We start with a 92-residue minibinder, three helices and a short strand, set against the HU family DNA-binding protein of Buchnera aphidicola.

Here is the target: MVTSELCQKIAQKKNNLSIKFINLIVKKIIKIMVITLESGLPIQIRGFGSFYLKYLYPRILIDPTNLNKRLISETYVTRFRLSKKIKCILNI

And here is the starting binder: GFEESYRKPRRIYEKMKEILRKYMSPEDFEELERLGELLQKEARKEAEERKRRLEERGLPASGAAEALVGLALFAALALFARKFLEILEALQ

Predicted structure:
Amino acid sequence: MVTSELCQKIAQKKNNLSIKFINLIVKKIIKIMVITLESGLPIQIRGFGSFYLKYLYPRILIDPTNLNKRLISETYVTRFRLSKKIKCILNI
Amino acid sequence: GFEESYRKPRRIYEKMKEILRKYMSPEDFEELERLGELLQKEARKEAEERKRRLEERGLPASGAAEALVGLALFAALALFARKFLEILEALQ
Repeated sequence: MVTSELCQKIAQKKNNLSIKFINLIVKKIIKIMVITLESGLPIQIRGFGSFYLKYLYPRILIDPTNLNKRLISETYVTRFRLSKKIKCILNI
Repeated sequence: GFEESYRKPRRIYEKMKEILRKYMSPEDFEELERLGELLQKEARKEAEERKRRLEERGLPASGAAEALVGLALFAALALFARKFLEILEALQ
């Protein structure tokens, strides 16, 4: 939420900003997004959707084709969730 | 909202760009796209740095580092989000 507001302010004022200042703001926005996700919190864009990390526990999969076992270690995957309104408009 | 998670944010990003191109001047769209590219570049740099740091400490770099690479596309989505929502509201 807060991160998306900063992006909006940048886009609104870009004609009057130096390239160096814009680069600093972009770098700061990225660091905030990373810190938020590492804290286990989603990044939310109101009315649009959210981006979050999902934890997957360790597990063993058996390939049904050849019956080989494959160990899958614990990991994090990204998930992007769209609001219902957006999914309808995009037909997805 | 609809609670499905999406694993292909690039498809969403490209569809959003098609809509925005129709409703923005070419100059404004090019500048917005340039800012989106900058966000993606900075997000990739941050994800690569975090992966490197995990590997230097002998820690698993899978999953979490890949989740941060996915951040690059979400950062571009965050940049576009205000303009996209404005256009969607006008279409409804």

The binder's second helix lies along target V26, I30 and V34, with binder E46 and R50 forming salt bridges to target K31 and E38. Its third helix covers a hydrophobic surface that includes target M33, F48, F51 and F80. The first helix also reaches F48 and F80, while the strand adds polar contacts.

All structures and outcomes here are model predictions, so experiments might tell a different story. Each trial mutates the best binder so far, which we call the parent sequence.

## Trial 1: L38I and A64M

Basically, L38I with A64M leaves predicted binding about where it was. In the second helix, isoleucine keeps target V26 but loses N23. In the third, methionine reaches target L53 as well as Y76. Binder E46 also loses its salt bridge, so gains and losses may cancel. We keep the starting sequence.

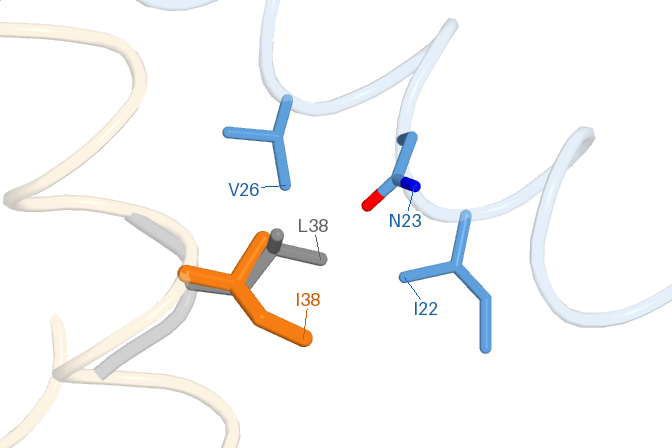
L38I beside target I22, N23 and V26, with the old side chain gray, the new one orange and target residues blue. Throughout, dashed lines are the polar contacts of just the one model drawn; the text follows the consensus of the predictions, so the two can differ.

## Trial 2: F2P and Y6E

Given F2P and Y6E, the binder is expected to bind about as before. Both are loop positions near the start of the chain. Neither residue at position 2 has a steady partner, and Y6E gives up only a faint touch on target R79, so there seems little to lose. Neither mutation is kept.

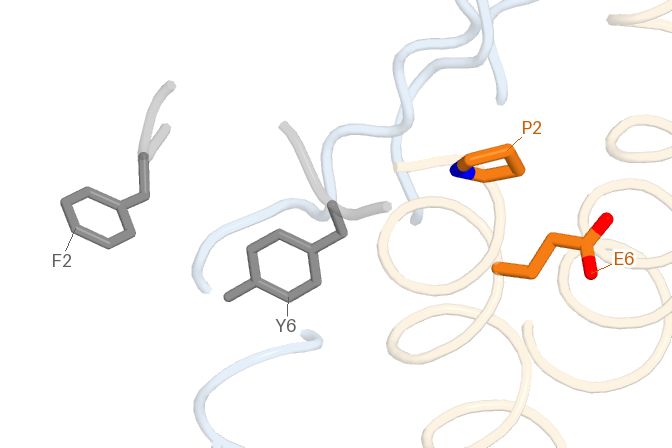
Y6E and F2P, with the old binder laid onto the new pose and no target residue near enough to draw.

## Trial 3: I12V and D28E

If the binder takes on I12V and D28E, its predicted engagement with the target is greatly enhanced. In the first helix, the smaller valine keeps target F80 and L82 and trades I92 for F48. Position 28, in the second helix, has no lasting contact either way. A better hydrophobic fit is plausible, though we cannot separate the mutations. Both enter the parent sequence.

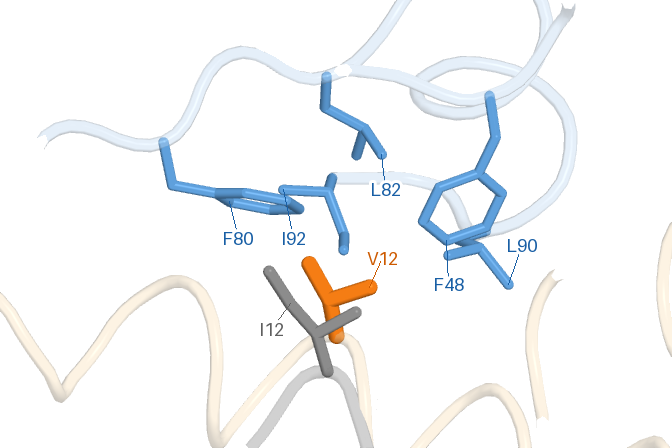
I12V among target F48, F80, L82, L90 and I92.

## Trial 4: A43V and L85F

We try A43V and L85F, and binding drops sharply, per the model. Binder A43 in the parent sequence rests against target I30, while L85 grazes the stretch from target I45 to F48. Larger side chains may crowd these sites, but the variant cannot be placed reliably enough to check. We discard it.

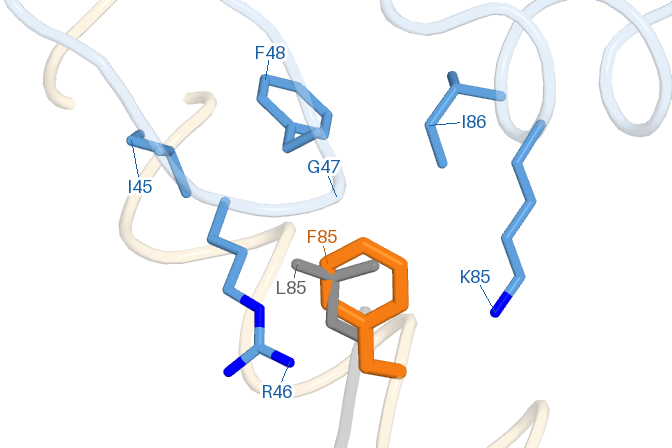
L85F near target I45, R46, G47, F48, K85 and I86.

## Trial 5: F2Y and A75V

The predicted effect of F2Y with A75V is much weaker binding. Binder position 2 leaves target T75 and V77 and only brushes R81 and K87. Valine 75, in the third helix, still meets target M33, but binder V12 loses target F48 and binder K15 loses its hydrogen bond to target L90. The binder's front end seems to shift, and the parent sequence stands.

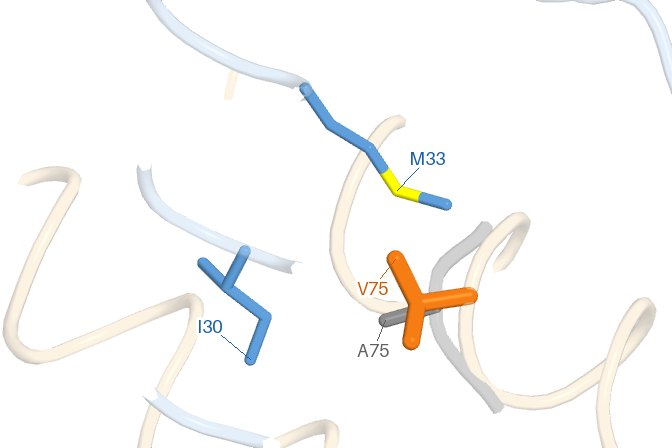
A75V beside target I30 and M33.

## Trial 6: K8R and R82A

Carrying K8R and R82A, the binder improves on the parent sequence in computed binding. The contacts don't explain why. The new loop arginine sits near target K87, a like charge, and position 82 in the third helix has no steady partner before or after. Both mutations carry forward.

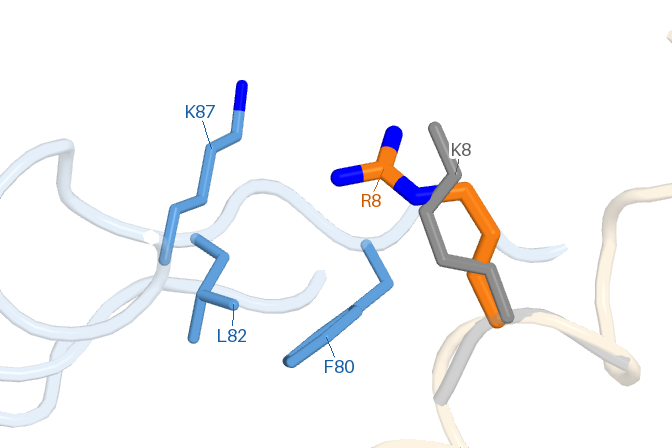
K8R near target F80, L82 and K87.

## Trial 7: G1Y and F2L

Basically, G1Y with F2L pushes predicted binding far downward. Neither position holds the target steadily in the current parent sequence. Now tyrosine lies against target L61 and I72, and leucine skims Y76 and V77. These added contacts leave the decline unexplained, and we drop the pair.

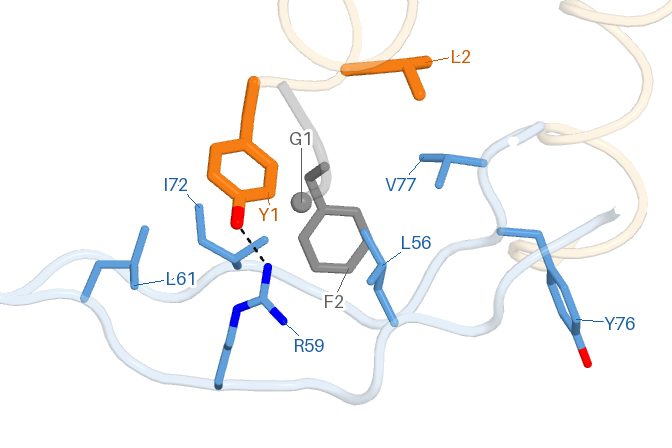
F2L and G1Y, with the old binder laid onto the new pose, near target L56, R59, L61, I72, Y76 and V77.

## Trial 8: P9A and L77G

With P9A and L77G, the modelled binder binds far less readily. Binder P9, in the first helix, normally meets target F80, and binder L77, in the third, meets both F48 and F80. The variant has no dependable placement. Trimming both probably uncovers these aromatic rings, and glycine may also loosen the helix. We keep neither.

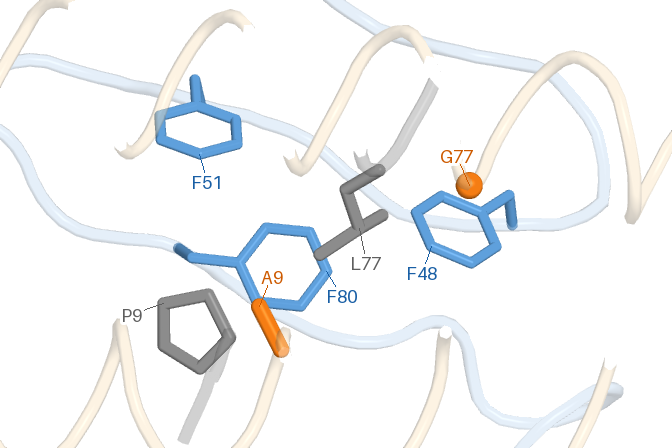
L77G and P9A beside target F48, F51 and F80.

## Trial 9: A75L and L88Y

If the binder takes on A75L and L88Y, its engagement is expected to be badly impaired. The original third-helix residues touch target M33 and I89, respectively. Their bulkier replacements may not fit, though the variant's position is too uncertain to tell. The parent sequence stays.

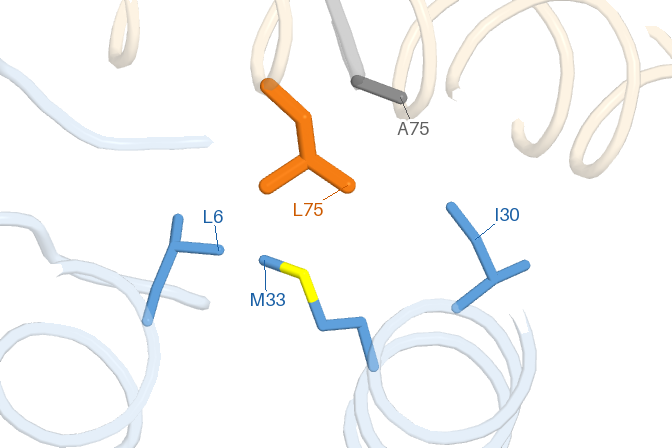
A75L near target L6, I30 and M33.

## Trial 10: M16R and R50N

We try M16R and R50N, and modelled binding falls steeply. Binder M16 sits against target F48 and L90, an oily setting that probably disfavors a charge. Asparagine at 50, meanwhile, cannot form the salt bridge to target E38. Either could matter, and no trustworthy arrangement emerges. Both are set aside.

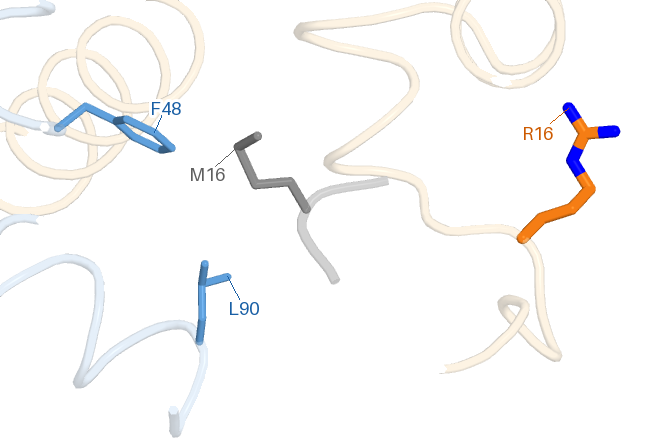
M16R, with the variant laid onto the earlier design's pose, beside target F48 and L90.

## Trial 11: L35F and L71M

The expected effect of L35F with L71M is far weaker binding. Position 35, in the second helix, goes from grazing target I22 to pressing on I10, I22 and V26. Methionine 71, in the third, keeps target M33 and adds V34 and L37. More hydrophobic contact accompanies a worse result, for no evident reason, and we move on without them.

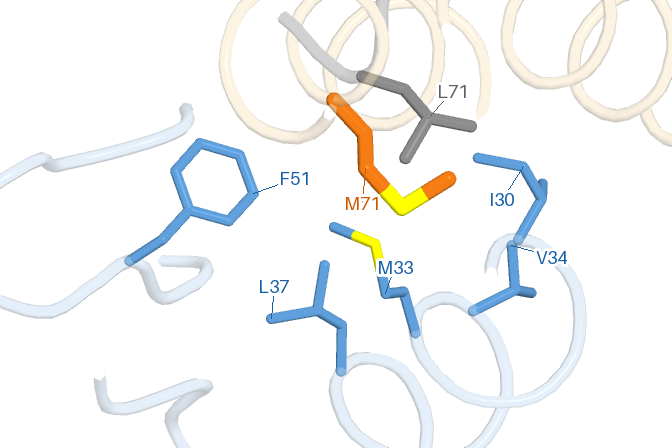
L71M among target I30, M33, V34, L37 and F51.

## Trial 12: Y6L and E86Y

Carrying Y6L and E86Y, the binder falls far behind the parent sequence in predicted binding. Binder Y6 now leans on target T78, while binder E86, in the third helix, has no regular partner. The variant gives no reliable structure. Losing the ring at 6 might matter, but Y6E was tolerated in an earlier background, so the cause stays open. Neither is retained.

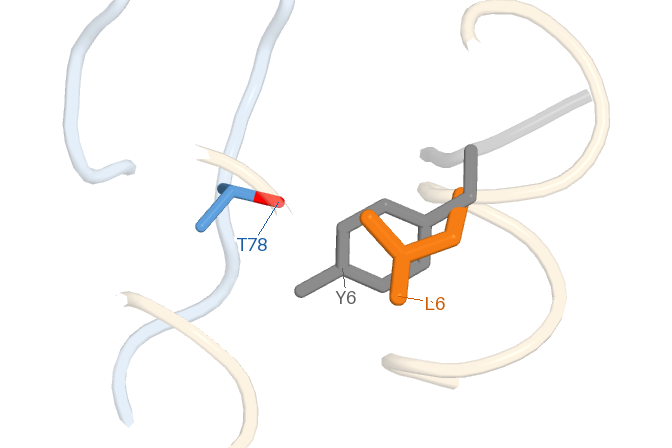
Y6L beside target T78.

## Trial 13: F74M and A82L

Basically, F74M with A82L sends computed binding sharply downward. In the third helix, methionine keeps target F51 and F80 but loses T78. Leucine 82 just reaches target I45, while neighboring binder A81 loses that contact. The helix may be seated less well, and we leave both behind.

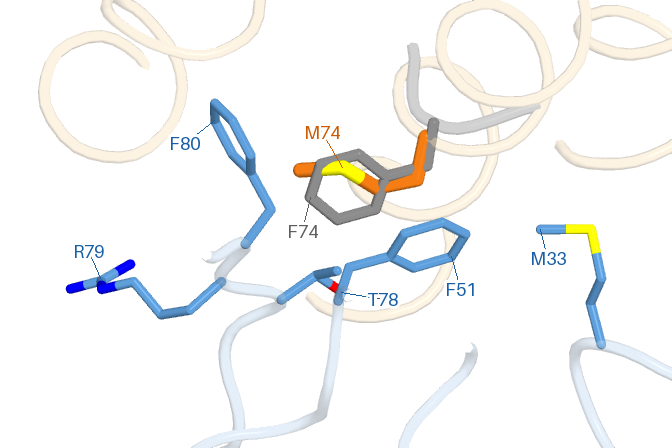
F74M among target M33, F51, T78, R79 and F80.

## Trial 14: E42D and F74H

Given E42D and F74H, the binder is predicted to bind much less readily. Binder E42 stretches along target V26, K27 and I30, where aspartate may be too short. Histidine brings a polar ring to a site facing target F51 and F80. Both explanations are tentative, since the variant's placement is uncertain. The parent sequence holds.

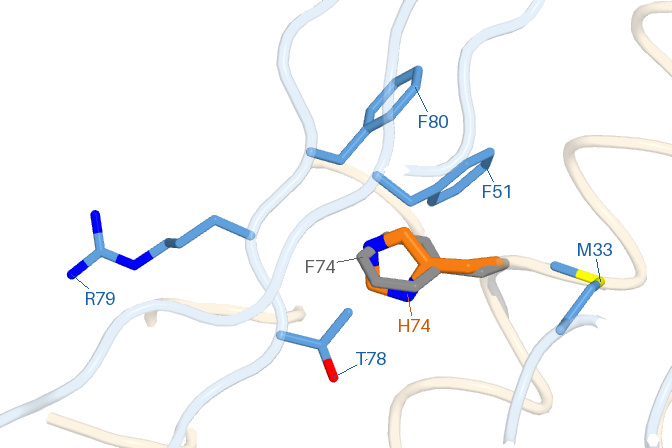
F74H among target M33, F51, T78, R79 and F80.

## Trial 15: L32M and E46Y

If the binder takes on L32M and E46Y, its modelled engagement is severely impaired. Both lie in the second helix, where position 32 makes no steady contact in either form. Tyrosine 46 keeps target I30 and gains V34, but gives up the salt bridge to K31. That lost charge pair is a plausible cause, and we keep neither mutation.

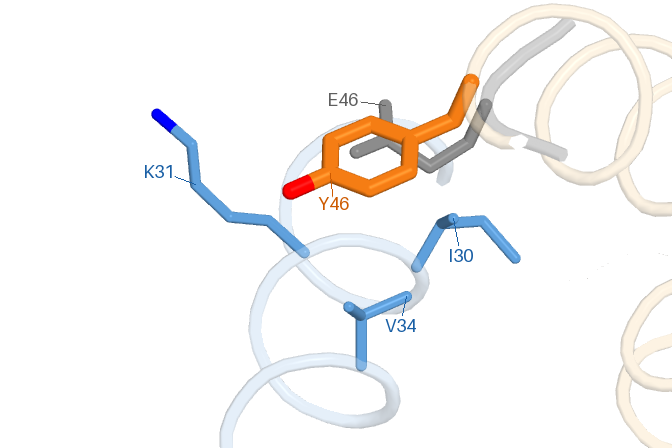
E46Y beside target I30, K31 and V34.

## Trial 16: M16I and F74P

We try M16I and F74P, and binding rises, per the model. Isoleucine preserves the contacts with target F48 and L90. Proline, usually awkward in a helix, keeps target F51 but loses T78 and F80. Elsewhere, binder Y6 and V12 shed contacts, while binder F2 gains a backbone hydrogen bond with target K84 and binder E3 bonds to target S50. The benefit may come from this rearrangement. Both mutations join the parent sequence.

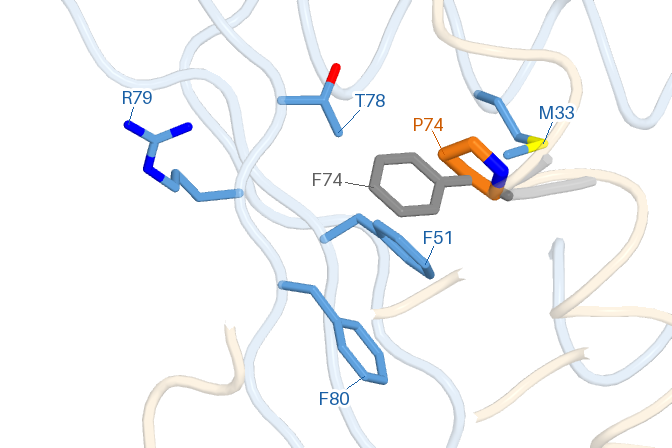
F74P among target M33, F51, T78, R79 and F80.

## Trial 17: S5R and A75P

The computed effect of S5R with A75P is much weaker binding. In the binder's strand, serine lightly touches target Y52, F80 and R81, whereas arginine finds no stable partner. Proline 75 keeps target M33 and adds I30. The hydrogen bonds just gained by binder F2 and E3 disappear, which may account for the decline. We discard the pair.

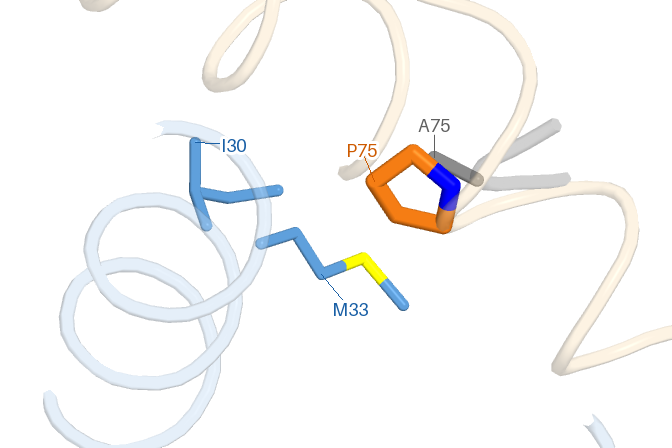
A75P beside target I30 and M33.

## Trial 18: L38N and A75K

Carrying L38N and A75K, the binder is far poorer than the parent sequence in predicted binding. The original side chains meet target V26 and M33, respectively. A polar amide and a charged amine probably suit these hydrophobic partners poorly, although there is no convincing complex to inspect. Neither is adopted.

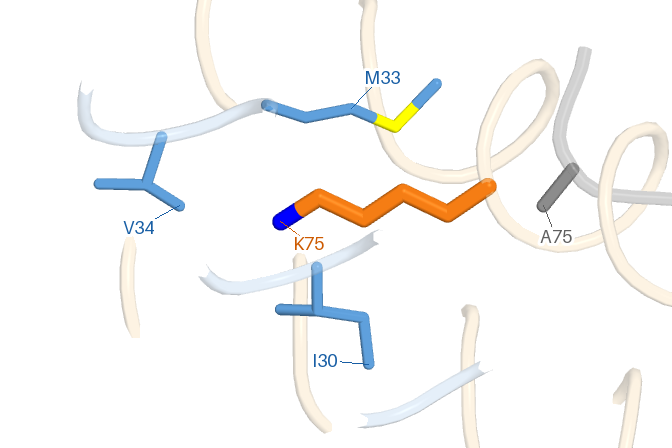
A75K near target I30, M33 and V34.

## What the target wants

The best design comes from trial 16 and carries K8R, I12V, M16I, D28E, F74P and R82A. It is predicted to bind far better than the start, with a confidently modelled interface.

Here is its sequence: GFEESYRRPRRVYEKIKEILRKYMSPEEFEELERLGELLQKEARKEAEERKRRLEERGLPASGAAEALVGLALPAALALFAAKFLEILEALQ

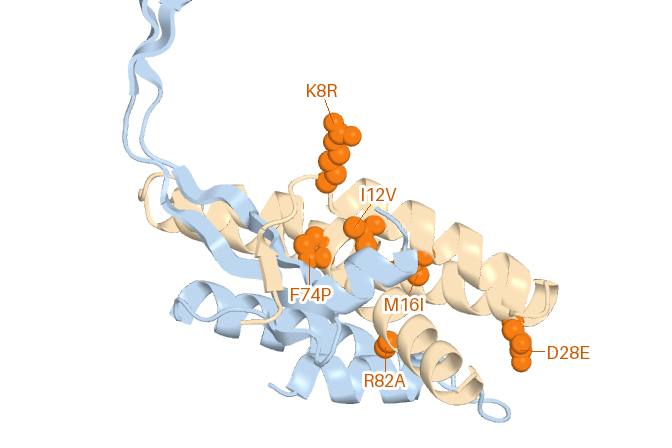
The whole final complex, with the target pale blue, the binder pale orange and side chains that differ from the start as orange spheres.

Because mutations come in pairs, lessons about single positions are inferences. The predictions favor nonpolar cover for target F48, F51, F80 and L90, supplied by binder P9, V12, I16, P74 and L77. Position 74 need not be aromatic, though the methionine and histidine variants fare poorly. Nearby, binder F2, E4 and Y6 form backbone hydrogen bonds with target K84, L82 and F80.

Along the target's helix, the predictions favor binder leucines at 38, 39, 68 and 71, and the long glutamate at 42. They also favor keeping binder E4, E46 and R50 paired with target K87, K31 and E38. Opposite target M33, binder position 75 appears to suit alanine, since every variant replacing it does far worse.

What the predictions disfavor is putting polar or charged groups against hydrophobic patches, giving up salt bridges, and enlarging the alanines at binder positions 43, 75 and 82. Touching more of this target does not, by itself, improve predicted binding.